# A helical minibinder against gluconokinase, swap by swap

The starting design is a 74-residue minibinder that lays one long helix across gluconokinase from Hyphomonadaceae, while a second helix meets the target at one end of the site.

Target sequence: MRDLVIVMGVAGSGKTTVGAGLAEAAGWPFVEADAFHPEANREKMASGTPLTDEDRTGWIGAITAHVAQSQAPRMVLACSALTRFVQESLLRDSGRVCRFVWLDVPAVDLRTRMASRAGHFMPVSLLESQLAALDVPDDAVRMDATRPVSELVQMLQEALPAPDPA

Starting binder: SEEEIREVKRQMEEVYWKIKDAQDGNALFLYREYKGGGGVTQEEIEEYERNKAIEDELQAEYEKLDARLQELLA

Backbone model:
Amino acid sequence: MRDLVIVMGVAGSGKTTVGAGLAEAAGWPFVEADAFHPEANREKMASGTPLTDEDRTGWIGAITAHVAQSQAPRMVLACSALTRFVQESLLRDSGRVCRFVWLDVPAVDLRTRMASRAGHFMPVSLLESQLAALDVPDDAVRMDATRPVSELVQMLQEALPAPDPA
Amino acid sequence: SEEEIREVKRQMEEVYWKIKDAQDGNALFLYREYKGGGGVTQEEIEEYERNKAIEDELQAEYEKLDARLQELLA
């Protein structure tokens, strides 16, 4: 069965950098989930308004439709995937074995990153709502995302099982 | 007015997603740089620095727009 490696975590945890790095290091297709939000979601996110599960339904559908276009044995998806609703929707609809990787950053470090002009940008209300919503899958591979990205990518390559042959 | 609120929100959305695009566009550069820099050219370094400067300007603009929005909602 083809798999989908889902690099999950709150905004500012490094999902896109780790996900893109893992995909590049191993030669897998990379998907950025935020590219698939419908316009109404984009407006809410930009104003700091949290999304509801209803808001996420179309978003997940667009992601899984894109994933379905590929025959690659493994794909890497950077996706917050904070709630059971999103996680179960990906499991049900991706057509792939889902492997969750949780980028764990302590909240204090995330807030420090936000206070720095060199850090990641996000509205504060969005960060707090994401922290409150986070429900990590029991079988997620936890990564200490305070470590260098190159180390995280190497550790993931070692920890993840080989994808099924086509 | 409600017209002003809608226009400020439209501008905030444009700026927010430009910031997001700039950050995402630098993801591979950051990964490669952390590997010890063996794969980046001087041209790529200069592009990263330009994009980071643009991102910083956009973050300042978002903060101004958010402050204006809060005034209009008060």
């Amino acid at each position: 069965m083809r798999d989908l490696v889902i690099v999950m975590g709150v905004a500012g945890s490094g999902k896109t950098t780790v996900g893109a790095g893992l995909a590049e290091a191993a030669g897998w297709p990379f998907v950025e989930a935020d590219a698939f939000h419908p316009e109404a979601n984009r407006e809410k996110m930009a104003s700091g308004t949290p999304l509801t599960d209803e808001d996420r339904t179309g978003w997940i559908g667009a992601i899984t439709a894109h994933v379905a276009q590929s025959q690659a044995p493994r794909m890497v998806l950077a996706c917050s995937a904070l709630t059971r609703f999103v996680q179960e929707s990906l499991l049900r609809d991706s057509g792939r074995v889902c492997r969750f990787v949780w980028l764990d950053v302590p909240a204090v470090d995330l807030r420090t990153r936000m206070a720095s002009r060199a850090g990641h940008f996000m509205p504060v209300s969005l960060l707090e709502s994401q922290l409150a919503a986070l429900d990590v899958p029991d079988d997620a591979v936890r990564m200490d995302a305070t470590r260098p990205v190159s180390e995280l990518v190497q550790m993931l390559q070692e920890a993840l099982p080989a994808p099924d042959p086509a | 007015s409600e017209e002003e609120i809608r226009e400020v929100k439209r501008q905030m959305e444009e700026v927010y997603w430009k910031i997001k695009d700039a950050q995402d566009g630098n993801a591979l550069f950051l990964y490669r740089e952390y590997k010890g820099g063996g794969g980046v050219t001087q041209e790529e370094i200069e592009e990263y620095e330009r994009n980071k400067a643009i991102e910083d300007e956009l973050q300042a603009e978002y903060e101004k727009l958010d402050a204006r929005l809060q005034e209009l909602l008060a």

On the binder's first helix, Glu13, Tyr16 and Trp17 face the target helix that carries Arg42, Met45 and Ala46. Farther along, binder Ala27, Leu28, Tyr31 and Arg32 follow the target from Thr16 to Glu24. Both binder helices gather around a target loop residue, Phe121.

All structures and changes in binding here are computed, reflecting a model's assessment of each interface rather than a measurement. Each mutant is made from the running best and compared with it.

## Around the target's Ala46, Asp34 and Phe121

The first swap is Tyr62Arg, on the second helix, where the tyrosine hydrogen-bonds to the backbone of target Ala46 and rests against Phe121. Predicted affinity decreases sharply. The mutant has no reliable placement on the target, so the reason is an inference: a flexible, charged chain probably cannot replace a ring that both packs and positions a hydroxyl.

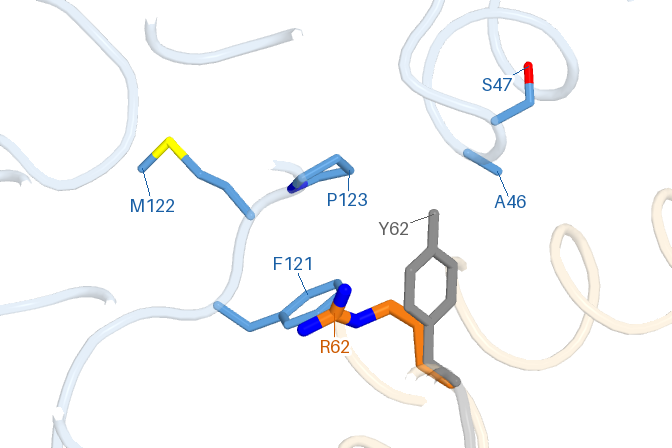
Tyr62Arg overlaid on the earlier pose, with the old side chain gray, the new one orange, and target residues including Ala46 and Phe121 blue. Dashes in these pictures mark polar contacts in a single prediction; the description keeps to bonds found in a majority of the models.

Trp17Leu replaces a tryptophan that lies against target Asp34, Arg42 and Met45 and hydrogen-bonds to the Arg42 backbone. The result is a large decrease in predicted affinity, with no dependable bound structure. Leucine is smaller and has no side-chain hydrogen-bond donor, and either difference could matter.

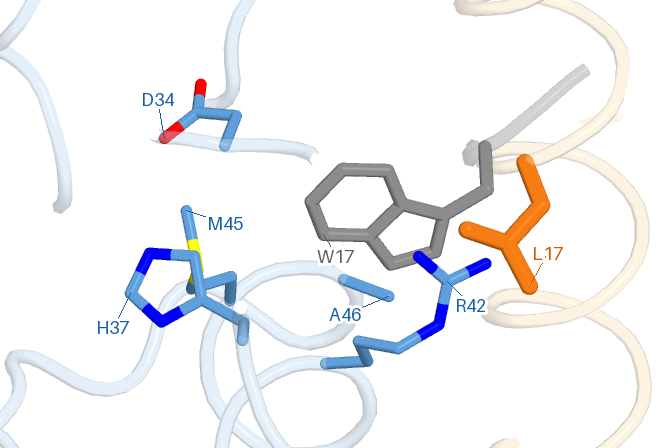
Trp17Leu overlaid on the earlier pose, beside target Asp34, Arg42 and Met45.

Binder Lys20 forms salt bridges with target Glu32 and Asp34. With Lys20Leu, predicted affinity falls steeply, and the binder's position becomes uncertain. Leucine would leave two acidic groups without their positive partner, a likely source of the loss.

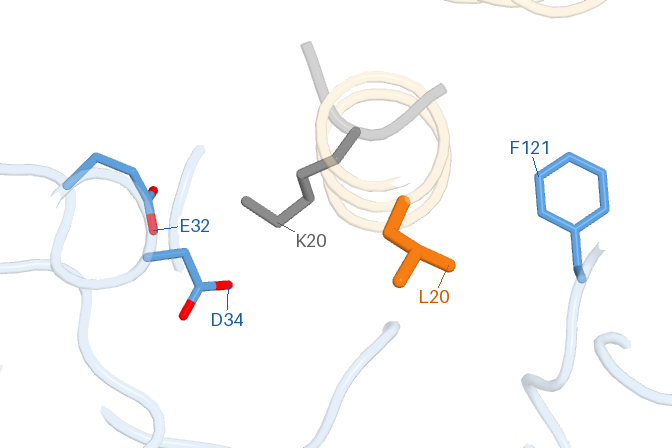
Lys20Leu with target Glu32, Asp34 and Phe121.

Gln23Met changes a residue that only grazes target Gly119, His120 and Phe121. Predicted affinity decreases, and the model cannot settle the binder in place. Such light contacts do not explain the result, though a polar amide may suit the edge of this loop better.

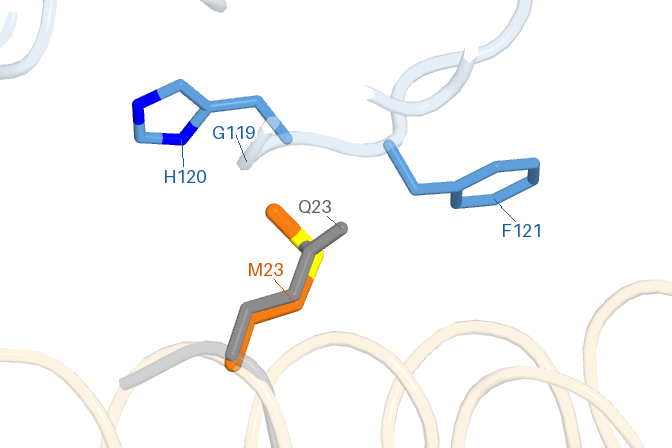
Gln23Met beside target Gly119, His120 and Phe121.

## Along the target helix from Thr16 to Glu24

Binder Ala27 sits against target Thr16, and the next mutant is Ala27Tyr. Predicted affinity drops a long way. No trustworthy complex emerges, but a plausible reading is that the helices pass too closely here to admit a large ring.

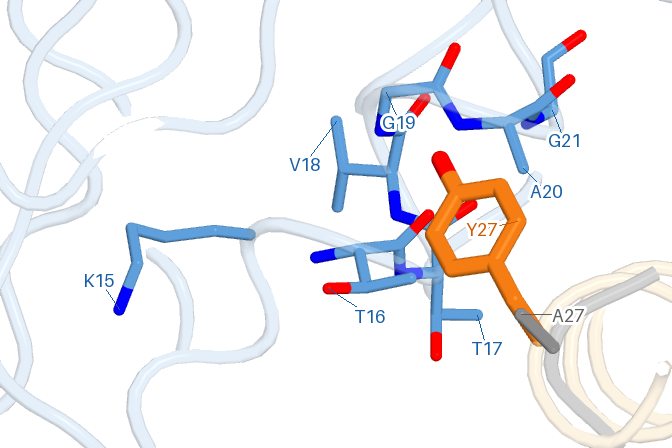
Ala27Tyr overlaid on the earlier pose, near target Thr16, Thr17 and Ala20.

Arg32Phe swaps an arginine that forms a salt bridge with target Glu24. This brings a large decrease in predicted affinity and leaves the docking unclear. Phenylalanine cannot pair with the glutamate's charge, which probably accounts for the cost.

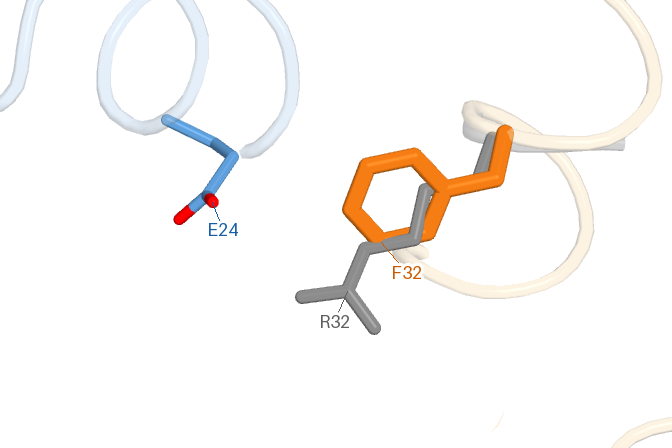
Arg32Phe opposite target Glu24.

## Facing the target helix from Glu39 to Ala46

Glu13Asn alters a residue that touches target Arg42, Glu43 and Ala46, with its negative charge close to Glu39 and Glu43. Predicted affinity increases. Asn13 still touches Glu43 and Ala46 and now hydrogen-bonds to Glu39, so it appears to turn a repulsion into a favorable polar contact. This mutant replaces the start as the running best.

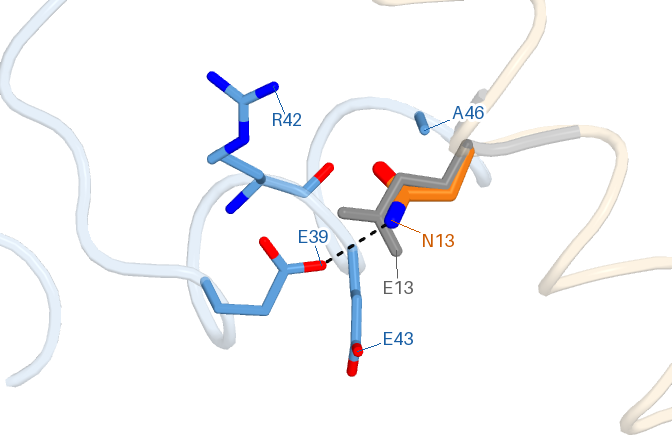
Glu13Asn among target Glu39, Arg42, Glu43 and Ala46.

Trp17Leu is now tried with Asn13 one turn away. The tryptophan still contacts target Asp34, Arg42 and Met45 and bonds to the Arg42 backbone. Once more, predicted affinity decreases greatly and the binding arrangement is unresolved. The new neighbor evidently does not make up for losing the indole ring.

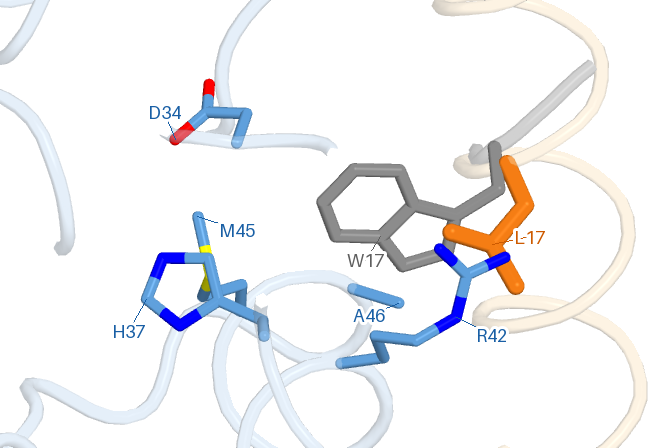
Trp17Leu laid onto the earlier design's pose, with target Asp34, Arg42 and Met45.

## Contacts on both binder helices

In the running best, Tyr62 hydrogen-bonds to the backbone of target Ala46 and nestles against Ala46, Phe121 and Pro123. Tyr62Thr lowers predicted affinity by a wide margin, with no reliable structure to inspect. Threonine has a hydroxyl but is probably too short to deliver it. Alongside the arginine result, this suggests that the position needs tyrosine's reach and flat surface together.

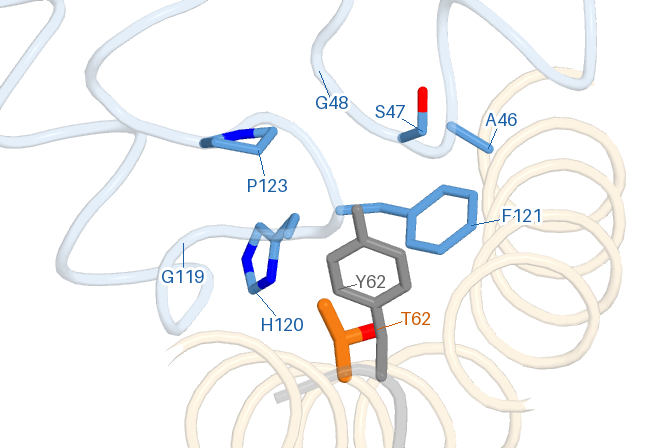
Tyr62Thr with target Ala46, Phe121 and Pro123.

On the first helix, Leu28Asn replaces a side chain that leans on target Ala20 and Glu24. A steep decrease in predicted affinity follows, and the fit becomes uncertain. The shorter, polar asparagine is likely a poor match for alanine's methyl group and the nonpolar stem of the glutamate.

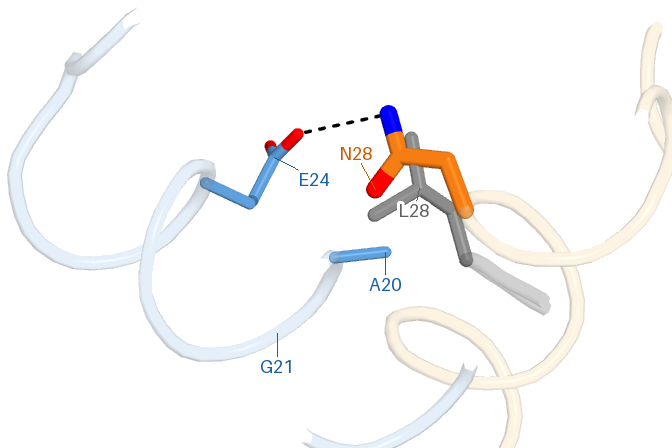
Leu28Asn facing target Ala20, Gly21 and Glu24.

## The target loop from Arg117 to Pro123

Asp66Phe changes a second-helix residue with no consistent target contact. Predicted affinity rises. Phe66 reaches target Pro123, and since aromatic rings pack well against proline, the gain plausibly comes from extending the nonpolar interface. The swap joins Glu13Asn in the running best.

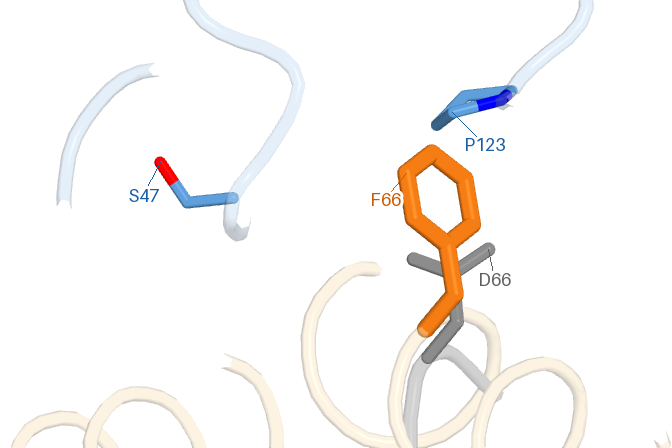
Asp66Phe near target Ser47 and Pro123.

Binder Glu63 makes a salt bridge with target Arg117 and touches Phe121. After Glu63Arg, predicted affinity decreases heavily, and the model offers no firm placement. Reversing the charge would set two arginines near each other, probably replacing attraction with repulsion.

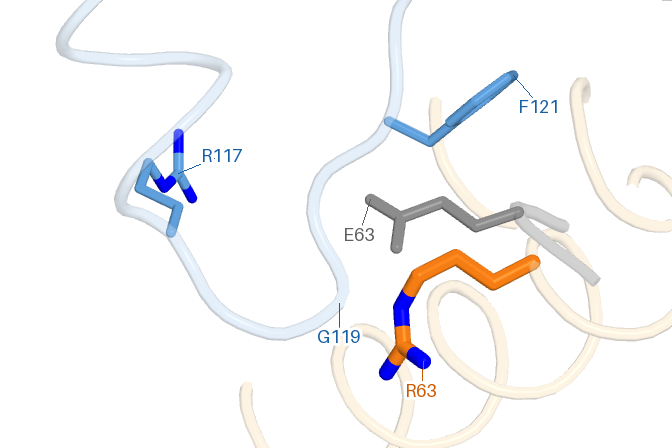
Glu63Arg with target Arg117, Gly119 and Phe121.

## The edge near the target's Pro148

Tyr34Ser replaces a ring that touches target Val149 in the starting design and Pro148 in the running best. The outcome is an increase in predicted affinity. Ser34 hydrogen-bonds with target Ser150, using backbone groups on both sides, and binder Lys35 now rests on Ser150 too. The smaller residue may let this end of the helix settle closer. It is carried forward with Asn13 and Phe66.

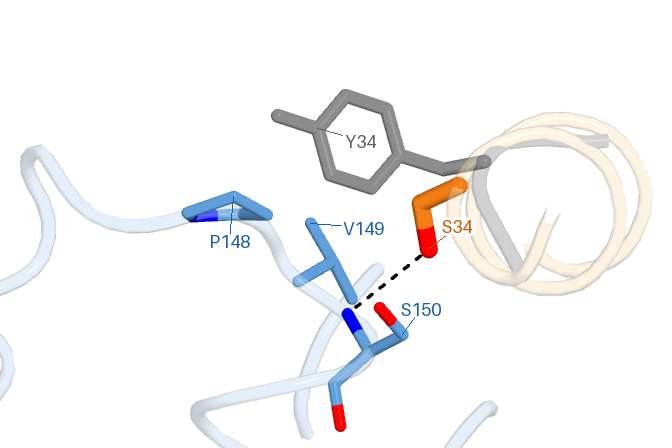
Tyr34Ser beside target Pro148, Val149 and Ser150.

## The patch at the target's Met45 and its surroundings

Trp17Tyr puts a different aromatic residue where tryptophan meets target Asp34, Arg42 and Met45. Predicted affinity decreases sharply. Tyr17 keeps the contact with Arg42 and the hydrogen bond to its backbone, but loses Asp34 and Met45. Binder Asn13 and Lys20 also stop packing against target Glu43 and Asp34, respectively.

New contacts from binder Met12, Gln23 and Tyr62 to target Ser47, His120 and Ala46 do not compensate. Since neither leucine nor tyrosine substitutes, tryptophan's broad shape seems to matter beyond its hydrophobicity or its hydrogen bond.

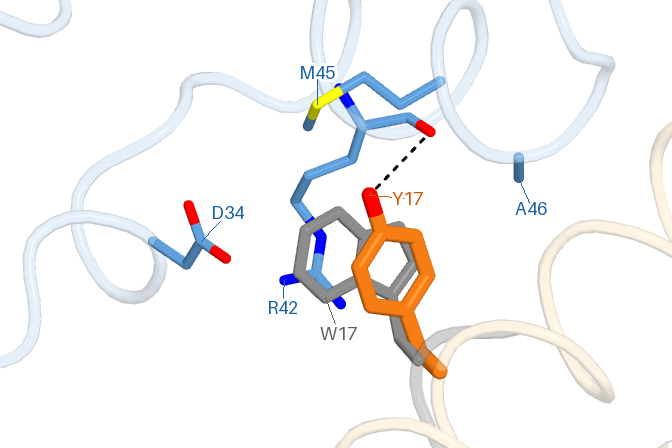
Trp17Tyr with target Asp34, Arg42, Met45 and Ala46.

Leu69His alters a second-helix residue that just brushes target Ser47. Predicted affinity stays about level, and the swap is not kept. His69 makes no lasting contact, so there is probably little to gain or lose this far out.

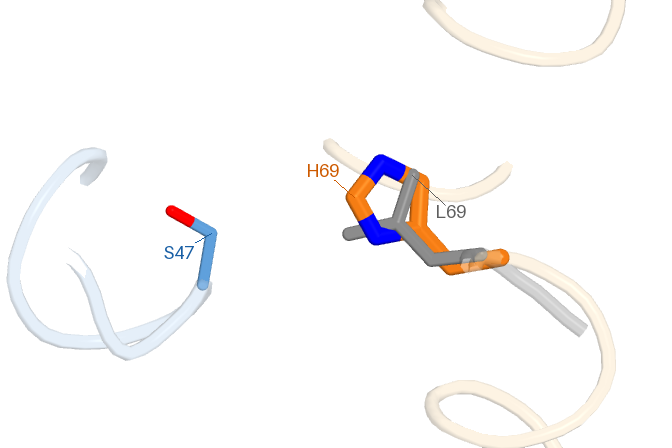
Leu69His near target Ser47.

Binder Asp24 touches target Thr16 and sits near the like charge of Glu32. With Asp24Met, predicted affinity is essentially unchanged. Methionine lies against Glu32 instead of Thr16, and binder Met12 and Tyr62 gain contacts with target Ser47 and Ala46, while Lys20 loses its packing against target Asp34. These changes may offset one another, and Asp24 stays.

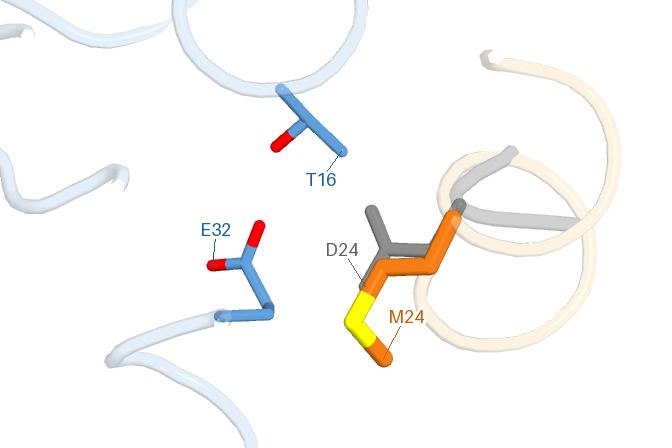
Asp24Met with target Thr16 and Glu32.

Tyr16Phe removes the hydroxyl from a ring set against target Met45, Ala46 and Phe121. Predicted affinity holds roughly steady. Phe16 keeps those partners and adds target Pro123, which binder Phe66 no longer touches. The ring appears to do most of the work here, and the running best retains its tyrosine.

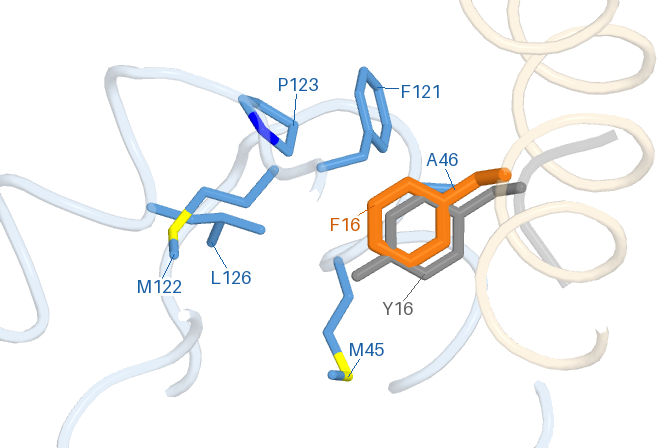
Tyr16Phe among target Met45, Ala46, Phe121 and Pro123.

## The interface as a whole

The best design of the series is Glu13Asn/Tyr34Ser/Asp66Phe. Its predicted affinity is far higher than that of the start, and its interface is modelled with confidence.

Final binder: SEEEIREVKRQMNEVYWKIKDAQDGNALFLYRESKGGGGVTQEEIEEYERNKAIEDELQAEYEKLFARLQELLA

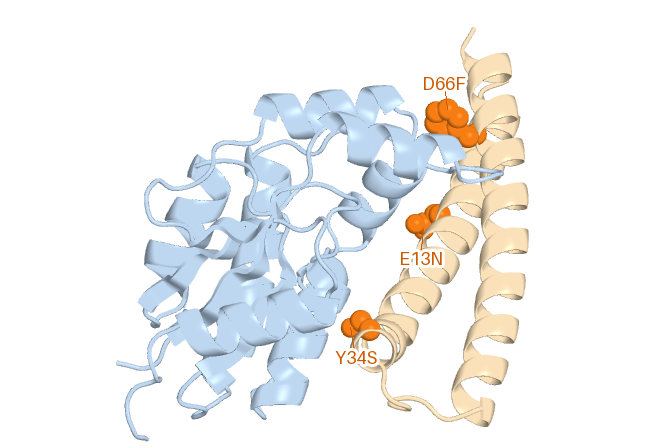
The final complex, with the target pale blue, the binder pale orange and the side chains changed by Glu13Asn/Tyr34Ser/Asp66Phe as orange spheres.

The predictions favor a binder with an aromatic center: tryptophan at 17 against target Asp34, Arg42 and Met45, and tyrosine at 62 spanning Ala46 and Phe121. Binder position 16 accepts tyrosine or phenylalanine, and phenylalanine at 66 extends the patch to target Pro123. Along the first helix, the preference is for polar glutamine at 23, small alanine at 27 and nonpolar leucine at 28.

Around that center, the predictions reward matching the target's charges and hydrogen-bonding groups. Binder Lys20 and Arg32 pair with target Asp34 and Glu24, neutral Asn13 suits Glu39, and small, polar Ser34 suits Ser150. Glutamate is preferred over arginine at 63, although in the final model it bonds to the backbone of target Gly119 instead of pairing with Arg117. Binder positions 24 and 69 tolerate the swaps tried.

The changes to avoid, by these predictions, are replacing the rings at 17 and 62, adding bulk at 27, making 28 polar, removing the positive charges at 20 and 32, and placing an acid at 13 or a base at 63.